Scientist: A tryptophan stands out at this site, in a loop next to a proline and a histidine, with a tyrosine-rich helical surface alongside. It belongs to our target, a BamD-like outer membrane lipoprotein from Cytophagales, or possibly one domain of it.

The target sequence is: MKNRLNFTLKPENLVVELLNTAEHYYEQGSYELATSYYTQVIALEPTQANLTYALYMRGMAHYECGEHADALIDWQQAQDLGFEHPWGIDLMELIK

The starting binder is this nanobody: EVQLVESGGGLVQAGGSLRLSCVASGIEIIVNNIAWYRQPPGNERDWVATIFGFMTKAADSVKGRFTVSRDNAKNTLYLQMNSLEPEDTATYYCWDKEDDIWGQGTLVTVSS

Predicted starting complex, target first:
Amino acid sequence: MKNRLNFTLKPENLVVELLNTAEHYYEQGSYELATSYYTQVIALEPTQANLTYALYMRGMAHYECGEHADALIDWQQAQDLGFEHPWGIDLMELIK
Amino acid sequence: EVQLVESGGGLVQAGGSLRLSCVASGIEIIVNNIAWYRQPPGNERDWVATIFGFMTKAADSVKGRFTVSRDNAKNTLYLQMNSLEPEDTATYYCWDKEDDIWGQGTLVTVSS
Repeated sequence: MKNRLNFTLKPENLVVELLNTAEHYYEQGSYELATSYYTQVIALEPTQANLTYALYMRGMAHYECGEHADALIDWQQAQDLGFEHPWGIDLMELIK
Repeated sequence: EVQLVESGGGLVQAGGSLRLSCVASGIEIIVNNIAWYRQPPGNERDWVATIFGFMTKAADSVKGRFTVSRDNAKNTLYLQMNSLEPEDTATYYCWDKEDDIWGQGTLVTVSS
């Protein structure tokens, strides 16, 4: 059966659509759904910029749910890719 | 090639409002650290506001009056400017920190 995703989309358009969907759920406080869509972005092996952002935001969604171990894993992976928070926040220090 | 194009500037009376747009190409605005700066006549560029993820920050001088937002489907960053003062007169730029790319700017003139 066909995938619910629009298979006529270019890969970069699909990643953007998934990021937008994740953002909408995150804004609504639906963090489990947001995590699911960020996970789909990560699984598509996107550009380094998109991957780093998705890891950062999935970590944020985990953090909002109190899932601190999962947040740390995602944030460590983002840091390994060169992520620096624009305001100098040390994400690892949010969770001791 | 990364490009940023600002628009929405113009002449407005003090107390008025304007919304500036910054349309990006060559990057995905949702994942980039993009900021608004302004350059008052005869002065240096000053930081105005930044959005990253769902976090925003604004300079103290515009806090509460200016709001940054984005429309990811249009790859566009916005600056909503309310309660404008003559001191807000400047050329407004958006800046992509990751690529160190500036737009050409849009002029905002606030008359008393």

How do the two meet?

Colleague: Structures and outcomes alike are computed here, so every effect on binding is a prediction rather than a measurement. Numbering runs sequentially along each chain, without an antibody scheme. The binder's CDR1 lies mostly against the helices, while CDR2 stretches from them to the target's loop and its W87. Framework residues R70 and N72 reach target E23 with a salt bridge and a hydrogen bond, respectively. Each design is compared with the template, the best one so far.

Scientist: What does I30V+K57M do?

Colleague: I30, in CDR1, rests against target L19, E23 and Y53, and K57, in CDR2, lies along target W87. The pair is less likely to bind, by the model, so the template stays. No reliable binding arrangement emerges. A shorter side chain at 30 or the lost charge at 57 could be responsible, and this design cannot separate them.

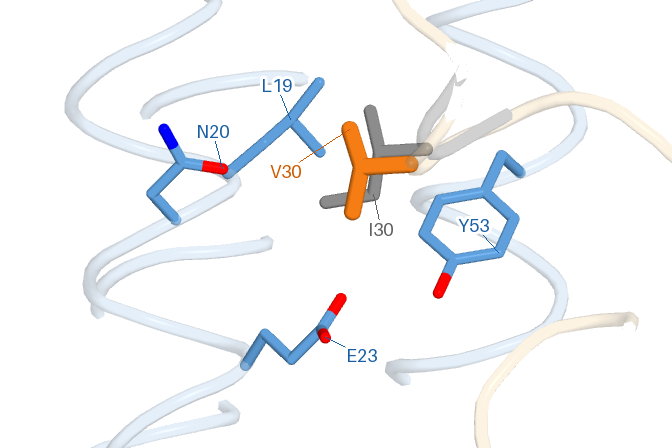
I30V near target L19, N20, E23 and Y53, with the old side chain gray, the new one orange and target residues blue. Throughout, dashed lines are the polar contacts of just the one model drawn; a bond that most other predictions lack is treated as absent in the text.

Scientist: And F54L, in CDR2?

Colleague: The phenylalanine contacts target E23, Y26, E27 and M57. With leucine the modelled interaction gets stronger, and this becomes the template. Leucine keeps these neighbors except M57. Elsewhere, binder I30 gains target N20, while binder F52 loses W87. A smaller hydrophobic group may let the binder settle more comfortably against the helix.

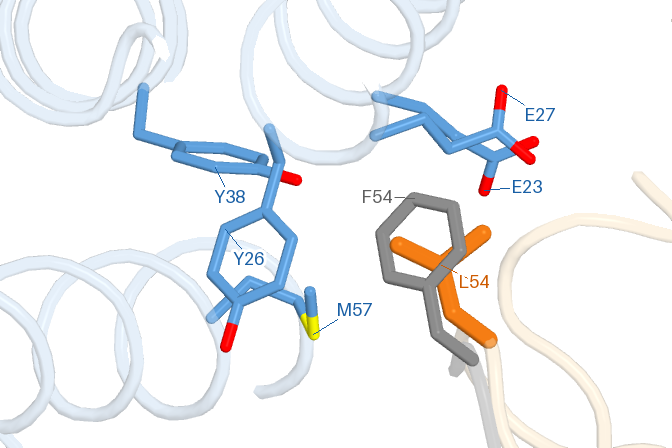
F54L with target E23, Y26, E27 and M57.

Scientist: Next door there is a glycine. What about G53K?

Colleague: Binder G53 only grazes the target's Y53, which happens to share its number. The predicted effect is strongly negative, and the substitution is dropped. The model cannot place the binder with any certainty, perhaps because a long, charged side chain has no room against the tyrosine.

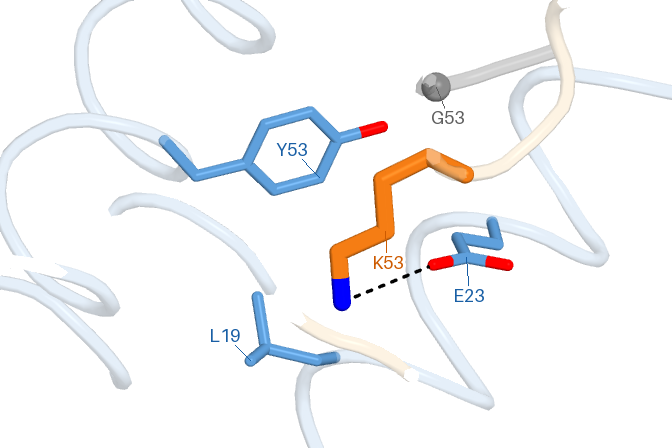
G53K with target L19, E23 and Y53.

Scientist: How does V31R fare in CDR1?

Colleague: The valine sits against target N50 and Y53. The predicted effect is neutral, so valine stays. Arginine adds a contact with target A49 and a hydrogen bond to N50, but binder I30 loses its contact with Y53. The gains and the loss may cancel.

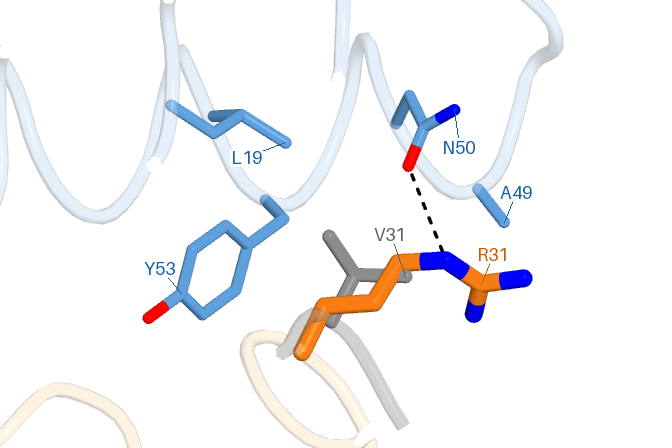
V31R with target A49, N50 and Y53.

Scientist: Suppose CDR2 takes G53A+M55E.

Colleague: The glycine skims target Y53, and the methionine leans on target W87. This design is expected to be a stronger binder, and both substitutions enter the template. Alanine's methyl group now rests on Y53, while glutamate maintains the contact with W87. Filling a small gap could help, as could a more polar group near the target's loop, but neither can take the credit alone.

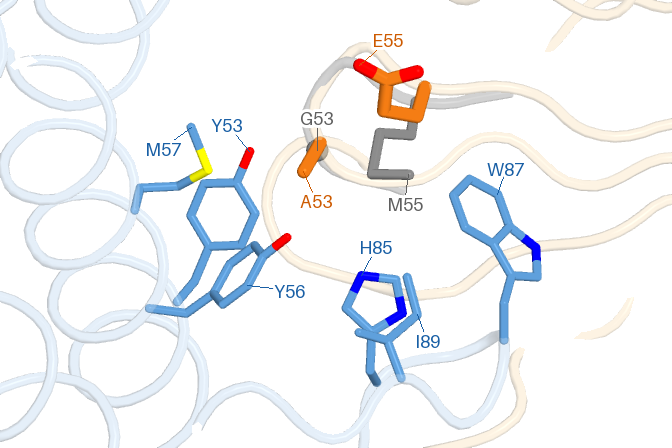
G53A+M55E with target Y53, Y56, H85 and W87.

Scientist: What happens with T50M?

Colleague: T50, in CDR2, makes only glancing contact with target W87 in this template. The modelled interaction is essentially unchanged, and threonine is retained. Methionine lies more fully against the tryptophan, but binder I30 again loses target Y53, which may offset the extra contact.

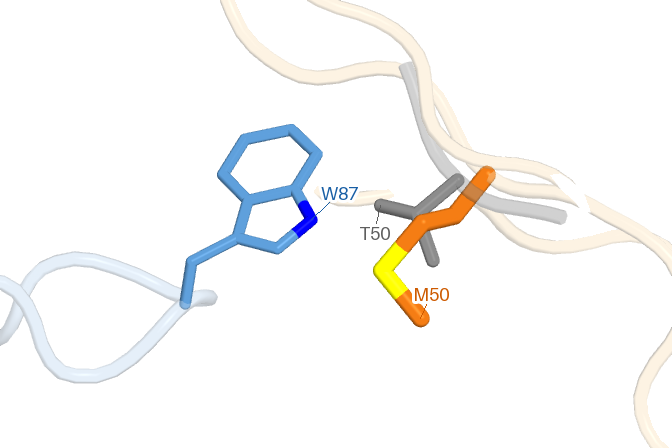
T50M with target W87.

Scientist: And T50Y+E55Q?

Colleague: Both original residues face target W87, the threonine lightly and the glutamate more closely. The modelled interaction gets weaker, so neither substitution is kept. Tyrosine only brushes W87 despite its size, and glutamine preserves the contact glutamate had. The cost could come from unproductive bulk at 50, the missing negative charge at 55, or both.

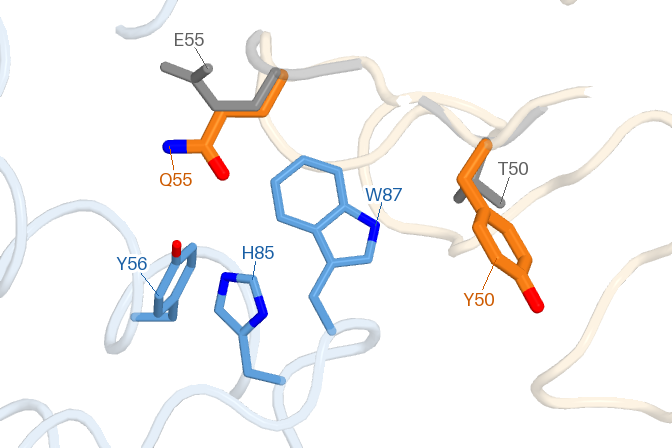
T50Y+E55Q with target Y56, H85 and W87.

Scientist: What does the model make of L54Y?

Colleague: The leucine nestles against target E23, Y26 and E27. The tyrosine design is expected to be a weaker binder, leaving leucine in place. Tyrosine does reach target M57 and hydrogen-bonds to the backbone of E23, but binder I30 loses target N20. Phenylalanine also reached M57 and also trailed leucine, so an aromatic ring here may hold CDR1 slightly away from the helix.

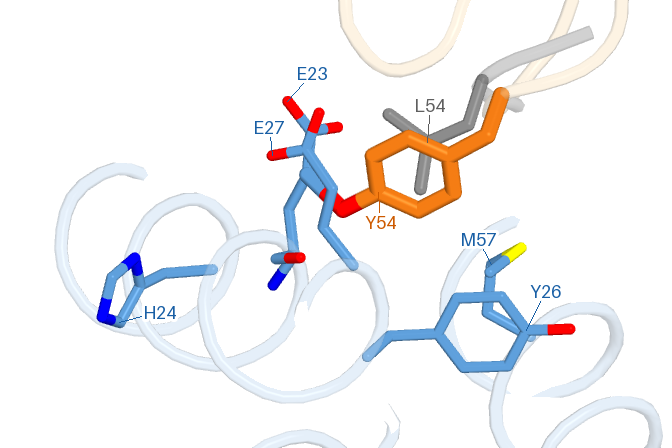
L54Y with target E23, Y26, E27 and M57.

Scientist: How about V31F?

Colleague: In the current template, this valine's contact is target Y53. The predicted effect is negative, and the template is unchanged. Phenylalanine touches target L19 and N50 as well as Y53, and binder N72 gains a contact with target N20. Those additions don't explain the decline, though a rigid ring may fit awkwardly where flexible arginine was tolerated.

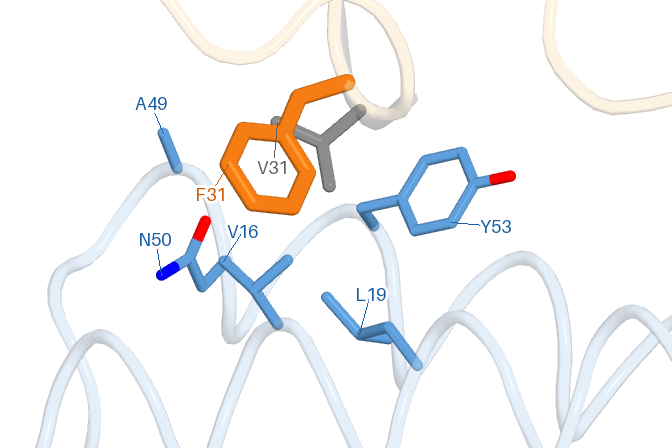
V31F with target L19, N50 and Y53.

Scientist: Further along CDR1, what does N33V do?

Colleague: The asparagine lies against target P86. With valine the design is more likely to bind, by the model, and it becomes the template. Valine touches the same proline, and binder E55 gains a hydrogen bond to target H85. Proline's ring is nonpolar, so a small hydrocarbon side chain plausibly suits it better than an amide that needs hydrogen-bond partners.

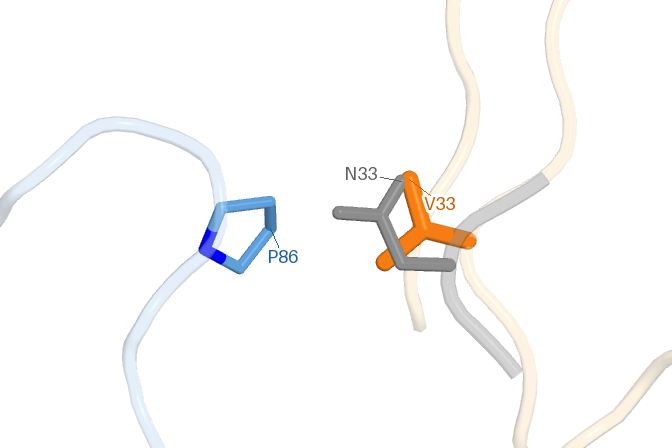
N33V with target P86.

Scientist: What comes of T50F+E55R?

Colleague: T50 now rests on target W87. E55 also touches it and hydrogen-bonds to target Y56 and H85. The modelled interaction gets much weaker, and both substitutions are discarded. Phenylalanine still contacts W87, but arginine loses those hydrogen bonds and only skims target M60, E64 and W87. Replacing an acceptor with a long, positive donor is a plausible cause, although the ring at 50 may contribute.

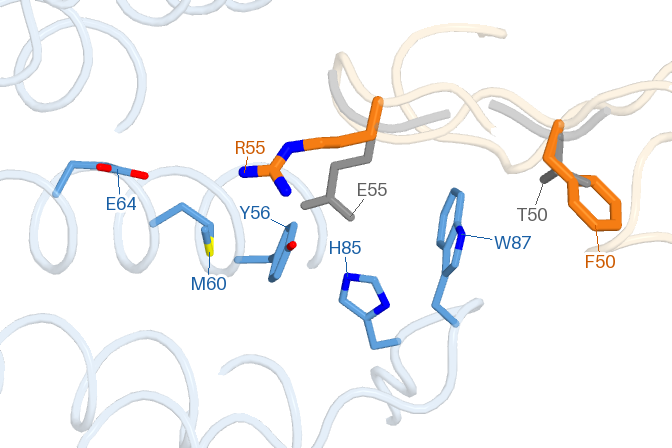
T50F+E55R with target Y56, M60, E64, H85 and W87.

Scientist: And F52K, in CDR2?

Colleague: F52 sits among target Y53, Y56, F83, P86 and W87, where the helical surface meets the loop. The lysine design is far less likely to bind, by the model, so phenylalanine stays. No dependable complex is predicted. This largely aromatic pocket probably offers little to compensate for burying a charge and losing a flat, nonpolar ring.

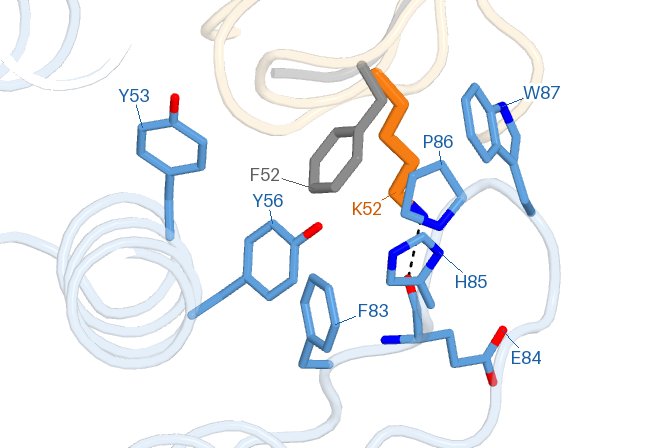
F52K with target Y53, Y56, F83, P86 and W87.

Scientist: Where does V31I lead?

Colleague: The valine currently touches target N50 and Y53. The predicted effect is positive, and isoleucine joins the template. It keeps both contacts and extends to target A49. Its extra carbon seems to fill the available space without the bulk of phenylalanine or the charge of arginine.

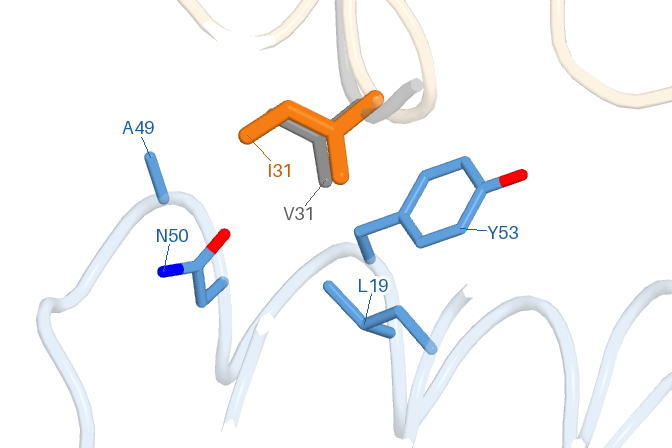
V31I with target A49, N50 and Y53.

Scientist: Turning to CDR3, what about K97E?

Colleague: K97 has no persistent contact with the target. The design is expected to be a much weaker binder and is set aside. Glutamate makes no lasting contact either, while binder I30 gains target Y53 and binder I31 loses target N50. Those shifts hardly explain so large an effect. The target is acidic overall, so reversing the charge could add repulsion, or it could disturb the binder's own loops.

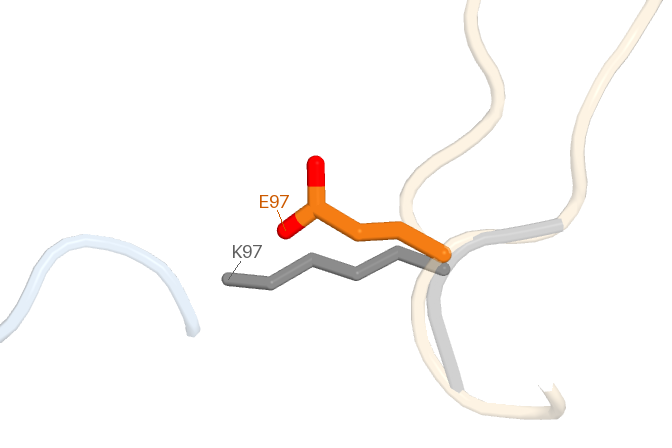
K97E, with the old binder laid onto the new pose and no target residue close enough to be drawn.

Scientist: And I29V, in CDR1?

Colleague: I29 makes no steady contact with the target, although its neighbors do. The design is about as likely to bind, by the model, and isoleucine remains. Valine also stays clear of the target, so trimming a carbon here probably leaves the binding surface much as it was.

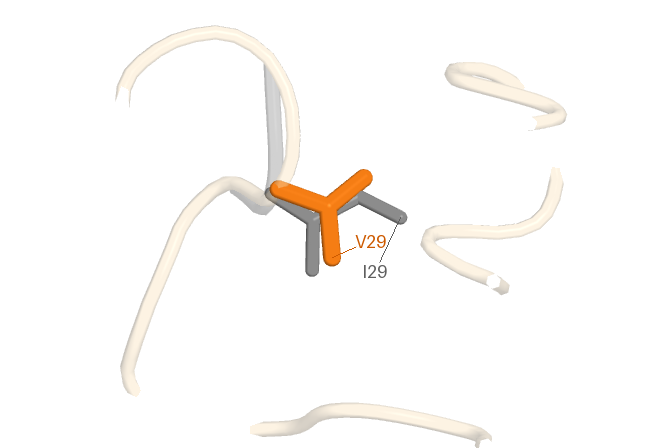
I29V, with no target residue close enough to be drawn.

Scientist: What is the effect of E98D?

Colleague: This CDR3 glutamate has no regular partner on the target. The modelled interaction stays about the same, as does the template. Aspartate finds no partner either, and it preserves the charge, which may be why the shortening matters little.

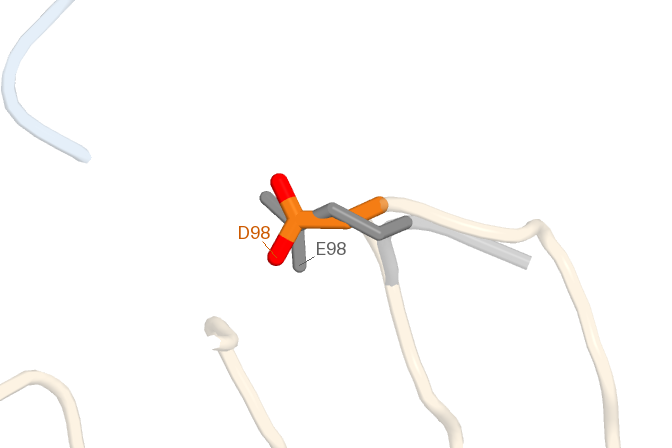
E98D, with no target residue close enough to be drawn.

Scientist: How does F52H turn out?

Colleague: In this template the phenylalanine touches target Y53, Y56, F83 and P86. The histidine design is expected to be a weaker binder and is not carried forward. Histidine keeps Y56, F83 and P86 and reaches W87, but loses Y53. Its flat ring may preserve some of the fit that lysine could not, while being too small and polar to match phenylalanine.

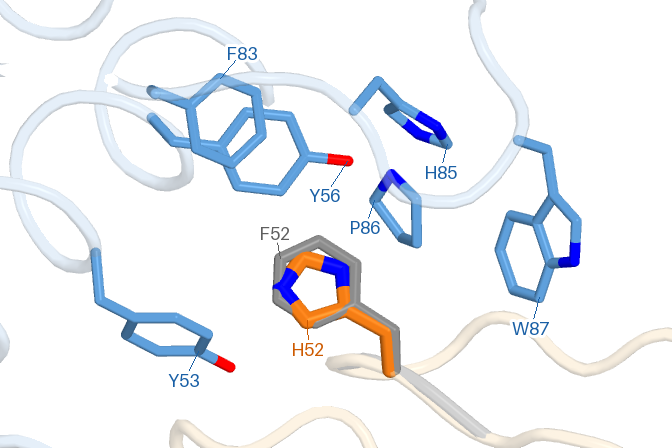
F52H with target Y53, Y56, F83, P86 and W87.

Scientist: What about A53G+E55H?

Colleague: The alanine rests on target Y53, and the glutamate lies against target W87 while hydrogen-bonding to target Y56 and H85. The predicted effect is strongly negative, so the template stands. Glycine just grazes target E23 and Y53, and histidine keeps W87 but neither hydrogen bond. Both losses could matter, and their shares are unknown.

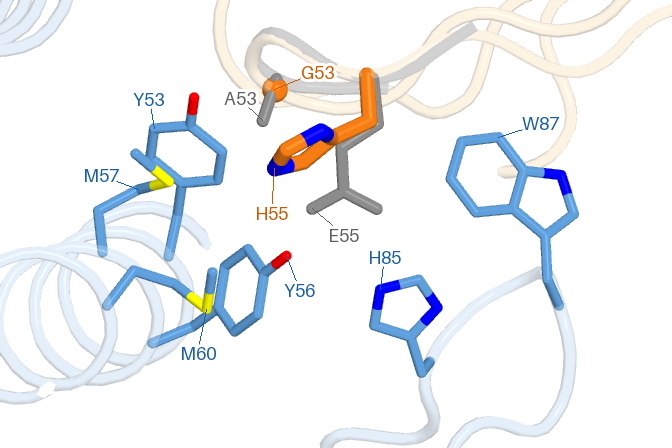
A53G+E55H with target Y53, Y56, H85 and W87.

Scientist: Which design is best overall, then?

Colleague: The one carrying V31I+N33V+G53A+F54L+M55E. It is expected to be a much stronger binder than the starting nanobody, and its interface is predicted with confidence.

Its sequence is: EVQLVESGGGLVQAGGSLRLSCVASGIEIIINVIAWYRQPPGNERDWVATIFALETKAADSVKGRFTVSRDNAKNTLYLQMNSLEPEDTATYYCWDKEDDIWGQGTLVTVSS

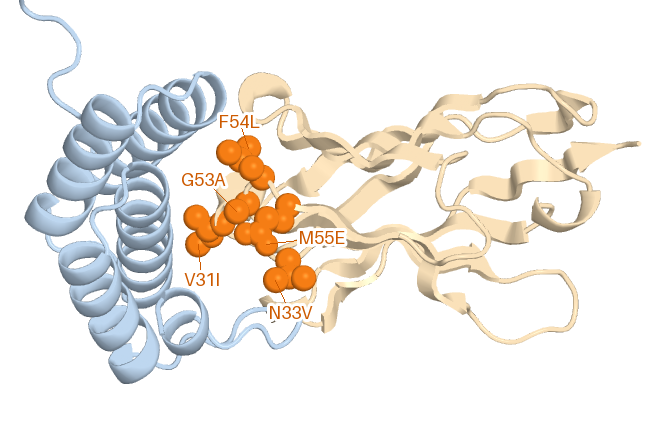
The whole final complex, with the target pale blue, the binder pale orange and the side chains that differ from the start as orange spheres.

Scientist: So what does this target want from a binder?

Colleague: The predictions favor closely fitted nonpolar side chains in CDR1 and CDR2. Binder F52 fills the pocket formed by target Y53, Y56, F83 and P86. Around it, moderately sized aliphatic residues do best: isoleucine at 31 against target A49, N50 and Y53, valine at 33 on target P86, and leucine at 54 against target E23, Y26 and E27. Binder I30 spans target L19, N20 and E23, and its backbone hydrogen-bonds to target Y53.

The favored design also has a small alanine at 53 on target Y53, and a glutamate at 55 that hydrogen-bonds to target Y56 and H85, though the benefit of each was never isolated. Binder T50, E55 and K57 flank target W87. Framework R70 and N72 hold target E23, but their importance is untested.

The predictions argue against lysine at binder positions 52 and 53, histidine at 52, aromatic rings at 31 and 54, and reversing the charge at 97. Designs that replace E55 also fare worse, always alongside another substitution. Extra contacts alone are a poor guide on this surface, where the predictions favor side chains that fill their space without displacing their neighbors.